Side-chain swaps in a nanobody against an (S)-ureidoglycine aminohydrolase cupin domain-containing protein

Target, a cupin domain-containing protein from Pseudomonadota, possibly one domain of it: MRYHSSQPADDSVVPIQQAAQREPSGTPPAHLLLTPAPVCRNFTDYRSVDGAFTCGTWDSTPYHRSAMFYHHYELMYLLDGSVTFIDEIGRTETFVRGDIFLVEQSAQCSWESREDVAKVYAIYRPA

Starting binder, a 124-residue nanobody: QVQLVESGGGMVQPGGSLRLSCAASGFSFYYFVMAWVRRAPGKGPEWVSTISGNGVTTYYADSVKGRFTISRDNAKNTLYLQMNSLKPEDTALYYCARVLLLEDDYKAVEYSYWGQGTQVTVSS

Here is the predicted structure of the unmutated complex.
């Protein structure tokens, strides 16, 4: 029996399919939640062979979660809605539709969204 | 500057009760998952209990379920552990800890800060 991983043609330029149908994805575990659990969805446009780089789109219903340690770098471009990040000393930063920002590796921050939010993301996970 | 100061320890007979407190400062307490961790003589740290930022979700080690209750008062920036039906094996230095949750696993928990601890001794 033989199987193939989905291996596209050798494209070096990969579009982000913002209109792609997103599928249910994981949500924060109950102990991180400060509000009821959201419904989250994701579509991955690209994943590197070693898994260190991924990009795609994601959306979620509103939720607030406690601070979480980021083990990766994540560039975010908001397609819709808004989100507020809270750092460990309570400093806040709110981003809205059209904003582009980076969450650095080792960030420890909370997420608060009061409306549906959608983003393009690019994630780098250093070894 | 992050500070976690535990108090409420002491000596108690088996079957007794104690209530531990942990005063937190220097960070936005509400937004952090908190835990109690204990260290018995000659042993490494043992996780005891975890509580969500809003206090709704709690978890307990099997060894303390039904006897210990974790709670928090976010208006006072204080974490509590009510310990009932104490046993000699509960003897340990008890630490209040701010949880650092790993993104993938949620089972691999680290602690970003610990207090100095408060001693609990259970003996007849």
């Amino acid at each position: 029996m033989r199987y193939h991983s989905s291996q596209p043609a050798d494209d070096s330029v990969v579009p982000i399919q913002q209109a792609a149908q997103r599928e249910p994805s994981g949500t924060p575990p109950a102990h991180l939640l400060l509000t009821p659990a959201p419904v989250c969805r994701n579509f991955t446009d690209y994943r590197s062979v070693d898994g260190a780089f991924t990009c795609g789109t994601w959306d979620s219903t509103p939720y607030h979660r406690s601070a979480m340690f980021y083990h990766h770098y994540e560039l975010m471009y908001l397609l819709d809605g808004s989100v507020t990040f809270i750092d460990e000393i309570g400093r806040t930063e709110t981003f809205v539709r059209g904003d582009i920002f980076l969450v650095e590796q080792s960030a420890q921050c909370s997420w608060e969204s009061r409306e549906d939010v959608a983003k393009v993301y690019a994630i780098y996970r250093p070894a | 500057q992050v500070q976690l100061v535990e108090s409420g320890g002491g000596m108690v007979q088996p079957g007794g009760s104690l209530r531990l407190s942990c005063a937190a400062s220097g960070f936005s307490f509400y937004y952090f998952v908190m835990a109690w961790v204990r260290r018995a003589p000659g042993k490494g740290p043992e996780w005891v209990s975890t509580i969500s930022g809003n206090g709704v979700t709690t978890y307990y080690a099997d060894s303390v379920k039904g006897r210990f209750t974790i709670s928090r008062d976010n208006a006072k920036n204080t974490l509590y552990l009510q310990m009932n039906s104490l046993k000699p094996e509960d003897t340990a230095l008890y630490y209040c800890a701010r949880v650092l949750l790993l993104e993938d696993d949620y089972k691999a928990v680290e602690y970003s800060y610990w207090g100095q601890g408060t001693q609990v001794t259970v003996s007849s």

The site considered here comprised target residues 26–34, a loop containing a short helix, and strand and loop segments around residues 64–74, 86–90 and 108–110. Numbering is sequential along each chain, with no antibody scheme applied, and CDR1, CDR2 and CDR3 are the nanobody's binding loops. All structures and binding effects were computed rather than measured. Each trial was built on, and compared with, the best design so far, called the working design.

In trial 1, Tyr30Lys + Ser52Thr + Glu103Asp was predicted to underperform the starting design. The swaps put a positive charge in place of a CDR1 ring, added a methyl group in CDR2 and shortened a CDR3 acid. Neither design could be placed reliably on the target, so contacts offered no explanation.

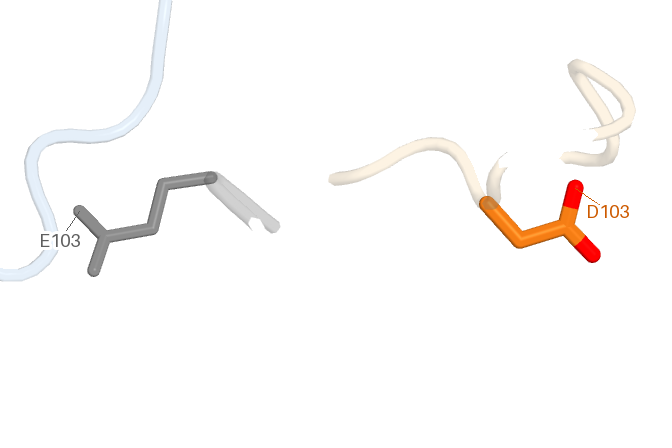
Glu103Asp is shown with the old side chain gray and the new one orange; target residues, blue in other close-ups, are too distant to be drawn. These views use one predicted model apiece and draw its polar contacts as dashes; the text goes by what most predictions agree on, which may be fewer bonds.

For Gly53Lys + Val99Ile + Leu102Val, trial 2, the predicted binding outlook was negative. CDR2 gained a long, charged side chain, while one hydrophobic CDR3 residue grew and another shrank. The binding geometry remained uncertain, as did the cause of the decline.

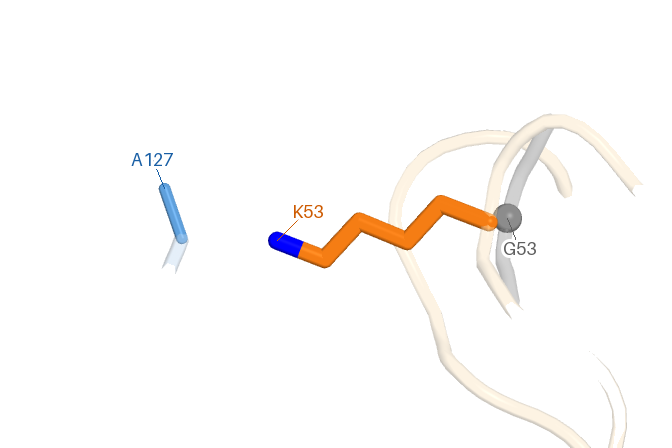
Gly53Lys is shown with target Ala127, the old binder overlaid on the new pose.

Trial 3 evaluated Tyr31Asn + Gly53Asp + Thr57Val, and the computed call was unfavorable. It removed a CDR1 ring and gave CDR2 an acid and a methyl in place of a hydroxyl. Again there was no dependable interface to interpret.

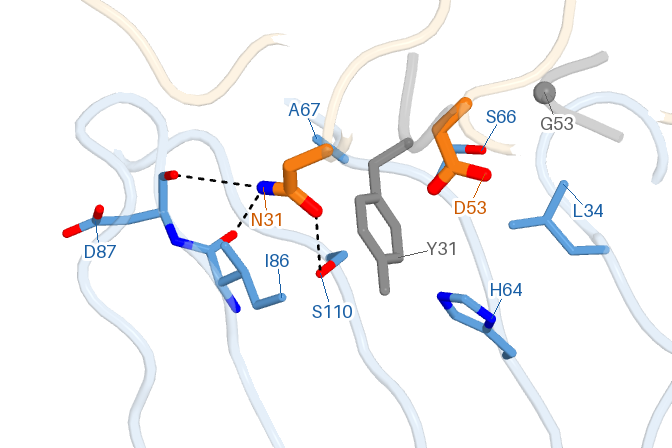
Tyr31Asn and Gly53Asp are shown with target residues including Leu34, His64, Ser66 and Ile86.

On Phe32Asn + Glu103Tyr + Tyr106Met, trial 4, the predicted verdict was unfavorable. Aromatic rings left binder positions 32 and 106, and one replaced the acid at 103. No reliable placement emerged to explain the result, and the starting sequence remained the working design.

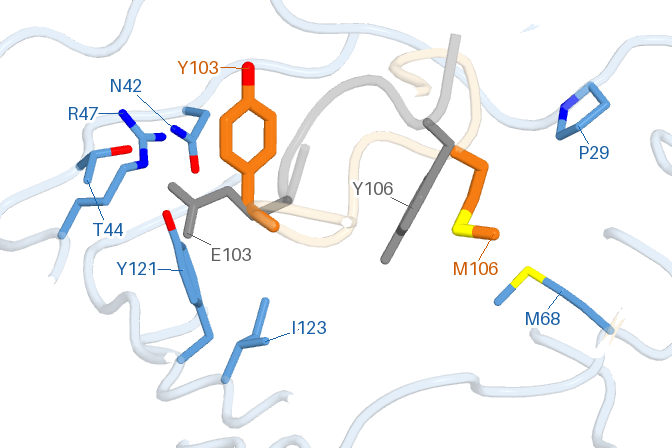
Glu103Tyr and Tyr106Met are overlaid on the new pose near target Pro29, Arg47, Met68 and Tyr121.

In trial 5, Tyr59Leu + Leu101Tyr + Tyr106Leu pushed predicted binding sharply upward. The nanobody now took a well-defined position. In CDR3, Tyr101 hydrogen-bonded to target His31 and lay against His31 and Leu32 of the short helix, while its backbone paired with that of target Phe69. Leu59 in CDR2 also touched target His31, and Leu106 in CDR3 met target Pro29 and Met68.

Tyrosine offers both a flat packing surface and a hydroxyl, so it plausibly suited this partly polar helix better than leucine had. The trial did not separate the three swaps, however, and all were carried into the new working design.

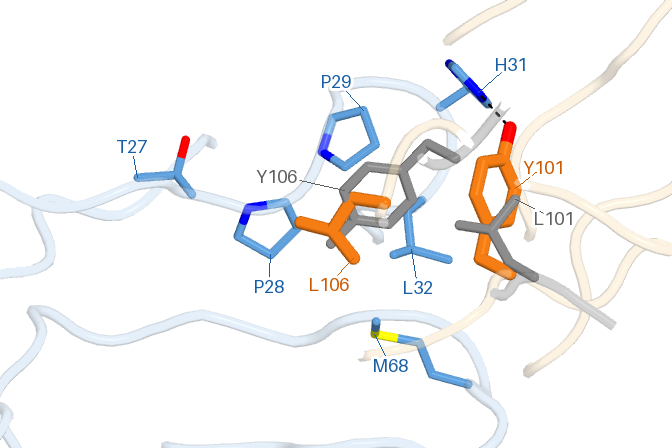
Leu101Tyr and Tyr106Leu are shown with target residues including Pro29, His31, Leu32 and Met68.

In trial 6, Phe27Ser + Gly53Tyr + Asn54Arg was predicted to fall far short of the working design. Binder Asn54 had rested against target Leu34 and hydrogen-bonded to its backbone. Binder Gly53 had grazed target Leu34 and Ser66, and binder Phe27 had lightly touched target Glu88. The variant had no reliable placement, perhaps because two bulky side chains crowded CDR2's approach to the target.

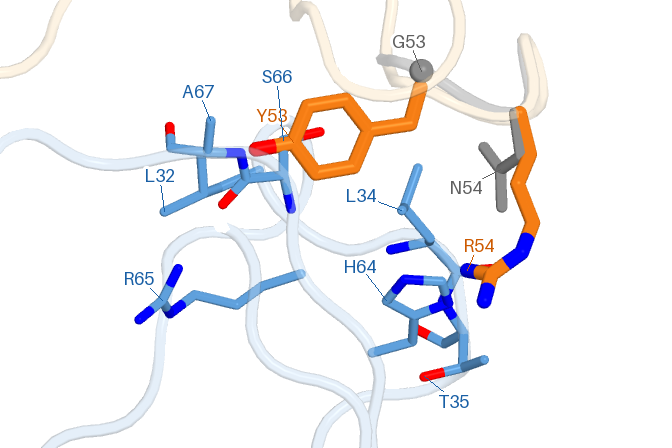
Gly53Tyr and Asn54Arg are overlaid on the earlier pose near target Leu34, Thr35, Arg65 and Ser66.

For Tyr31Phe + Leu102Ile + Glu103Phe, trial 7, the modelled outlook was strongly negative. Tyr31 in CDR1 had packed against target His64 and Ile86, with backbone hydrogen bonds to target Ser66 and Ala67. Binder Leu102 had touched target Phe69 and His71. Binder Glu103 had lain along target Met68, Tyr70 and His72, hydrogen-bonding to the histidine and pairing backbones with target Phe69. Removing a hydroxyl and a carboxylate may have cost polar interactions, but the variant's geometry was too uncertain to tell.

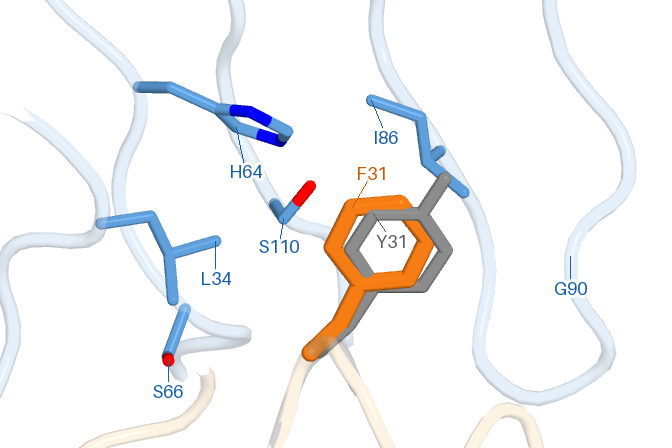
Tyr31Phe is overlaid on the earlier pose near target His64, Ser66, Ile86 and Ser110.

Trial 8 evaluated Ser28Thr + Asn54Gln + Arg98Ala, and the computed call was strongly unfavorable. Arg98 in CDR3 had formed a salt bridge with target Glu88 and a hydrogen bond to target Gln108, neither of which an alanine side chain can make. Ser28 in CDR1 had paired backbones with the same glutamate and touched target Ile89. Lengthening binder residue 54 may also have displaced its amide from the backbone of target Leu34. Any of these swaps could have contributed, and no defined interface remained.

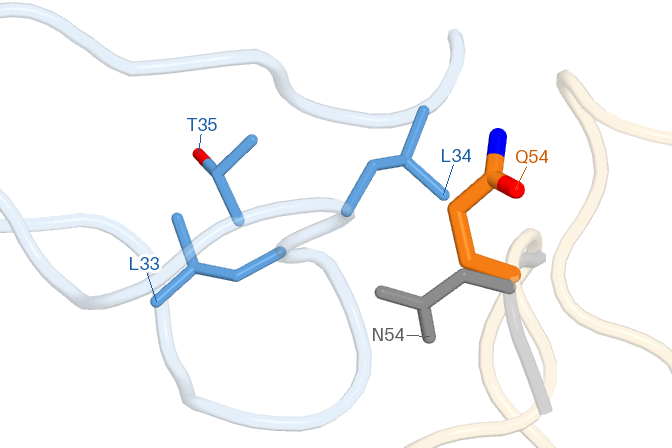
Asn54Gln is overlaid on the earlier pose near target Leu33, Leu34 and Thr35.

On Gly53Ile + Leu59Tyr + Asp104Pro, trial 9, the predicted verdict was heavily unfavorable. Binder Asp104 had hydrogen-bonded to target His72, and proline both removed that polar group and restricted the CDR3 backbone. The CDR2 swaps added bulk near target Leu34 and His31. Crowding or an altered loop could explain why the variant could not be placed with confidence.

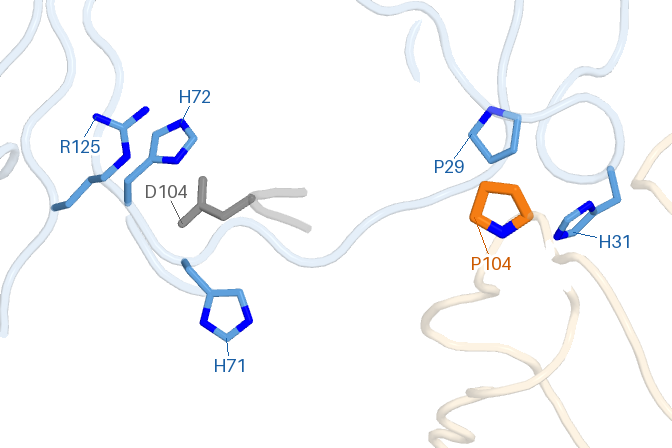
Asp104Pro is overlaid on the earlier pose near target His71, His72 and Arg125.

In trial 10, Thr57Asn + Leu102Thr + Leu106Tyr moved predicted binding upward. Binder Thr57 had touched target Ala30 and His31; asparagine kept the alanine contact and added a hydrogen bond to its backbone. The restored binder Tyr106 retained target Pro29 and Met68 and also reached Thr27, Pro28 and Leu32, consistent with the way aromatic rings lie well against prolines.

Some contacts were given up. Binder Thr102 only brushed target Met68, Phe69 and His71, and binder Glu103 lost its contacts with target Met68 and His72. The gains apparently outweighed these losses, although no swap was tested alone. All three entered the working design.

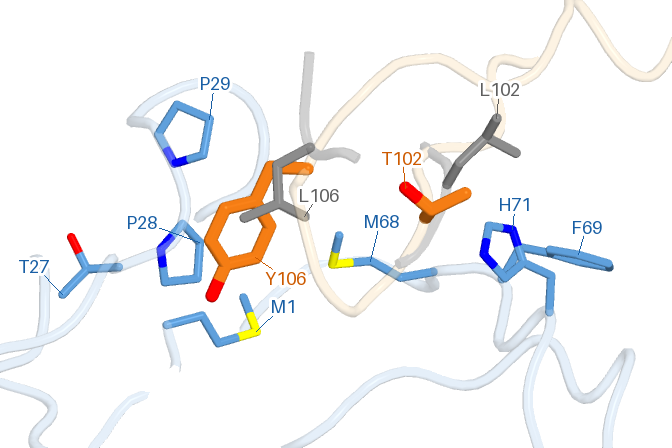
Leu106Tyr and Leu102Thr are shown with target residues including Pro28, Pro29, Met68, Phe69 and His71.

In trial 11, Ser52Ala + Tyr101Arg + Glu103Asp was predicted to trail the working design by a wide margin. Binder Ser52 and Tyr101 had both lain against target His31, and binder Glu103 against target Tyr70. The variant had no dependable position. A flexible, charged arginine was probably a poor substitute for a ring on the helix, though the other swaps may have shared the blame.

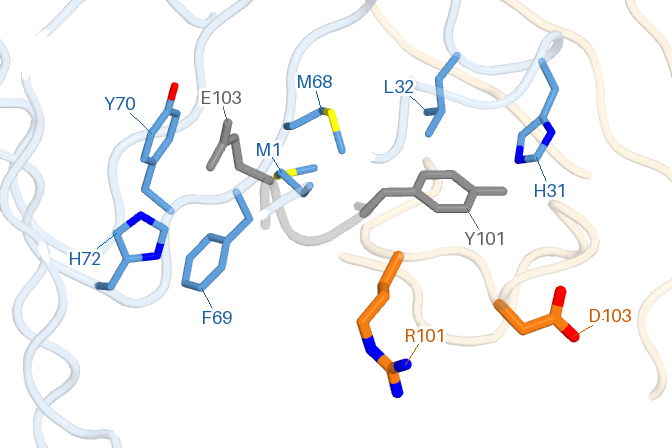
Glu103Asp and Tyr101Arg are overlaid on the earlier pose near target His31, Leu32, Phe69 and Tyr70.

For Leu59Tyr + Thr102Ile + Glu103Asp, trial 12, the computed outlook was strongly negative. Here the new contacts could be read. Binder Tyr59 and Ile102 both touched target His31, but binder Asp103 held no steady contact, giving up the backbone pairing with target Phe69 and the packing against Tyr70. Elsewhere, binder Tyr106 lost target Thr27 and binder Tyr31 gained target Leu34.

This pattern suggested that CDR3 had shifted away from the target strand. Binder Glu103 had sat close to the like-charged target Glu74, but any relief of that repulsion evidently did not compensate.

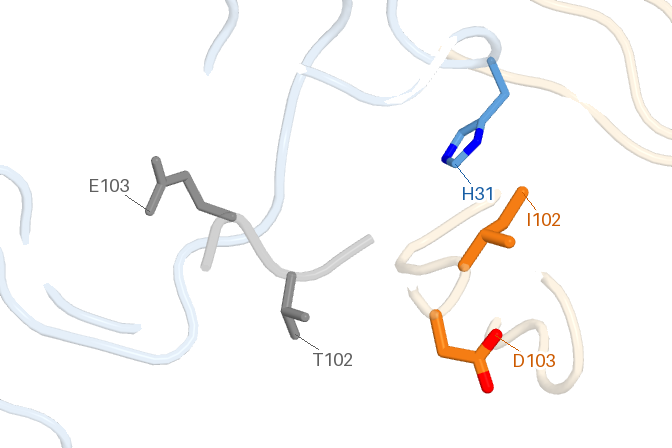
Glu103Asp and Thr102Ile are shown with target His31, the old binder overlaid on the new pose.

Trial 13 evaluated Asn54Met + Thr102Ile + Tyr106Met, and the predicted call was strongly unfavorable. Methionines replaced the binder's amide beside target Leu34 and its ring on target Pro28 and Pro29, while the lightly engaged position 102 became more hydrophobic. No reliable interface remained, suggesting that hydrophobicity could not stand in for shape and hydrogen bonding.

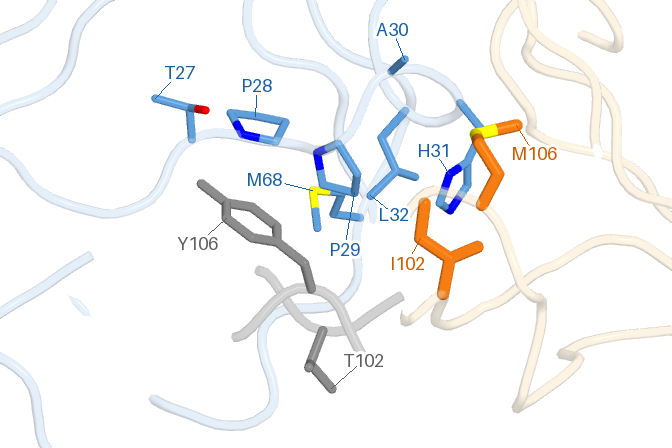
Tyr106Met and Thr102Ile are overlaid on the earlier pose near target Pro28, Pro29, His31 and Met68.

On Tyr30Lys + Asp104Gly + Tyr106Lys, trial 14, the modelled verdict was heavily unfavorable. Binder Tyr30 had rested on target Leu34 and binder Tyr106 on the target's proline pair, so both lysines brought charge to largely nonpolar contacts. Binder Asp104 had only skimmed target His72 and Arg125, but glycine may have loosened CDR3. The variant's placement was uncertain.

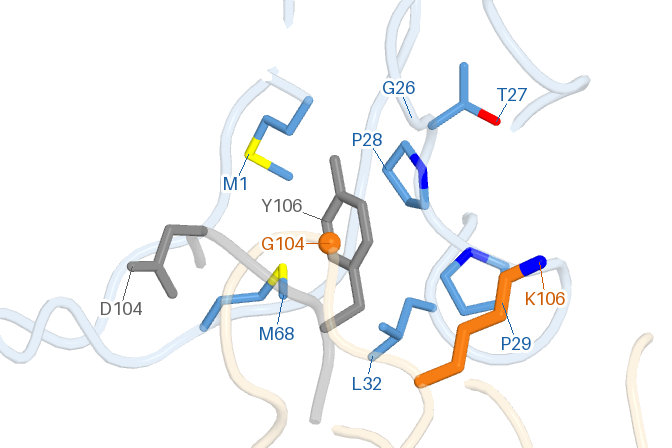
Tyr106Lys and Asp104Gly are overlaid on the earlier pose near target Pro28, Pro29, Leu32 and Met68.

In trial 15, Gly26Leu + Glu103Phe + Asp105Lys drove predicted binding sharply downward. Binder Gly26 had just reached target Ile89, and binder Asp105 had no steady partner. Replacing binder Glu103, which lay along target Phe69 and Tyr70, was thus the most direct change to the interface. The variant could not be placed reliably, and effects of the other swaps on loop shape remained possible.

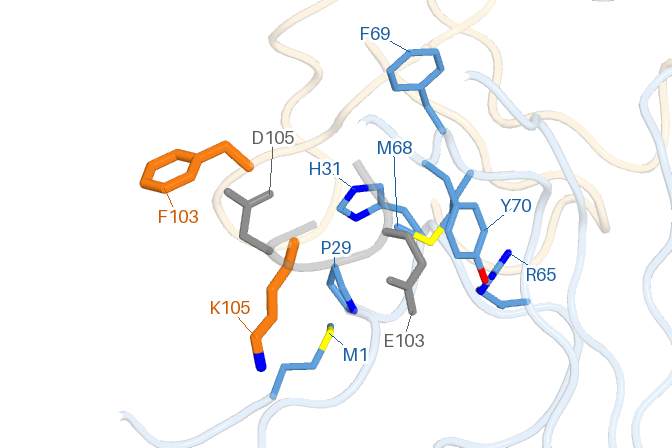
Glu103Phe and Asp105Lys are overlaid on the earlier pose near target Met68, Phe69 and Tyr70.

The best design overall came from trial 10 and differed from the start by Thr57Asn + Tyr59Leu + Leu101Tyr + Leu102Thr. It had a confidently modelled interface and was predicted to bind far better than the starting nanobody.

Final sequence: QVQLVESGGGMVQPGGSLRLSCAASGFSFYYFVMAWVRRAPGKGPEWVSTISGNGVNTLYADSVKGRFTISRDNAKNTLYLQMNSLKPEDTALYYCARVLYTEDDYKAVEYSYWGQGTQVTVSS

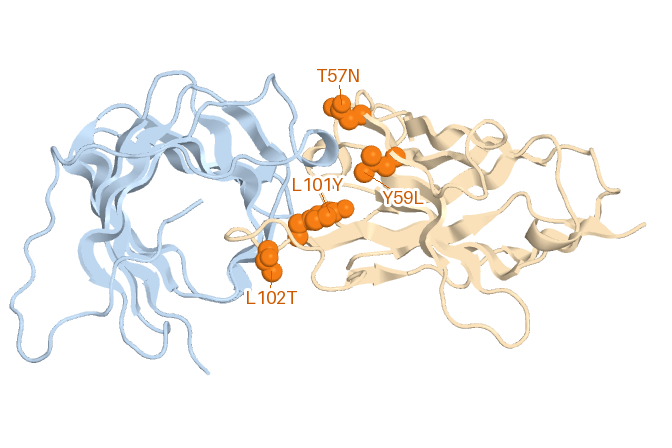
The final complex is shown with the target pale blue, the binder pale orange and the side chains that differ from the start as orange spheres.

Taken together, the predictions favored a binder that held the target's short helix and neighboring strands at once. In CDR3, this meant a hydrogen-bonding ring at 101 for target His31 and Leu32, a broad ring at 106 for the target's proline pair, a hydrophobic residue at 100 for target Phe69, and arginine at 98 for target Glu88 and Gln108. Glutamate at 103 lay along the target strand despite the nearby negative charge. In CDR2, the favored pattern was asparagine at 54 and 57 for the target backbone, glycine at 53, and serine at 52 and leucine at 59 beside target His31. CDR1 supplied rings at 30–32 and backbone pairing through 28 and 31.

The predictions disfavored variants with bulk or charge at binder position 53, longer side chains at 54, tyrosine at 59, alanine at 98, arginine at 101, aspartate or a ring at 103, and methionine or lysine at 106. At 102, threonine appeared in an improved design, whereas isoleucine and valine appeared only in poorer ones. Because the swaps always came in groups, these preferences for single positions remained inferences.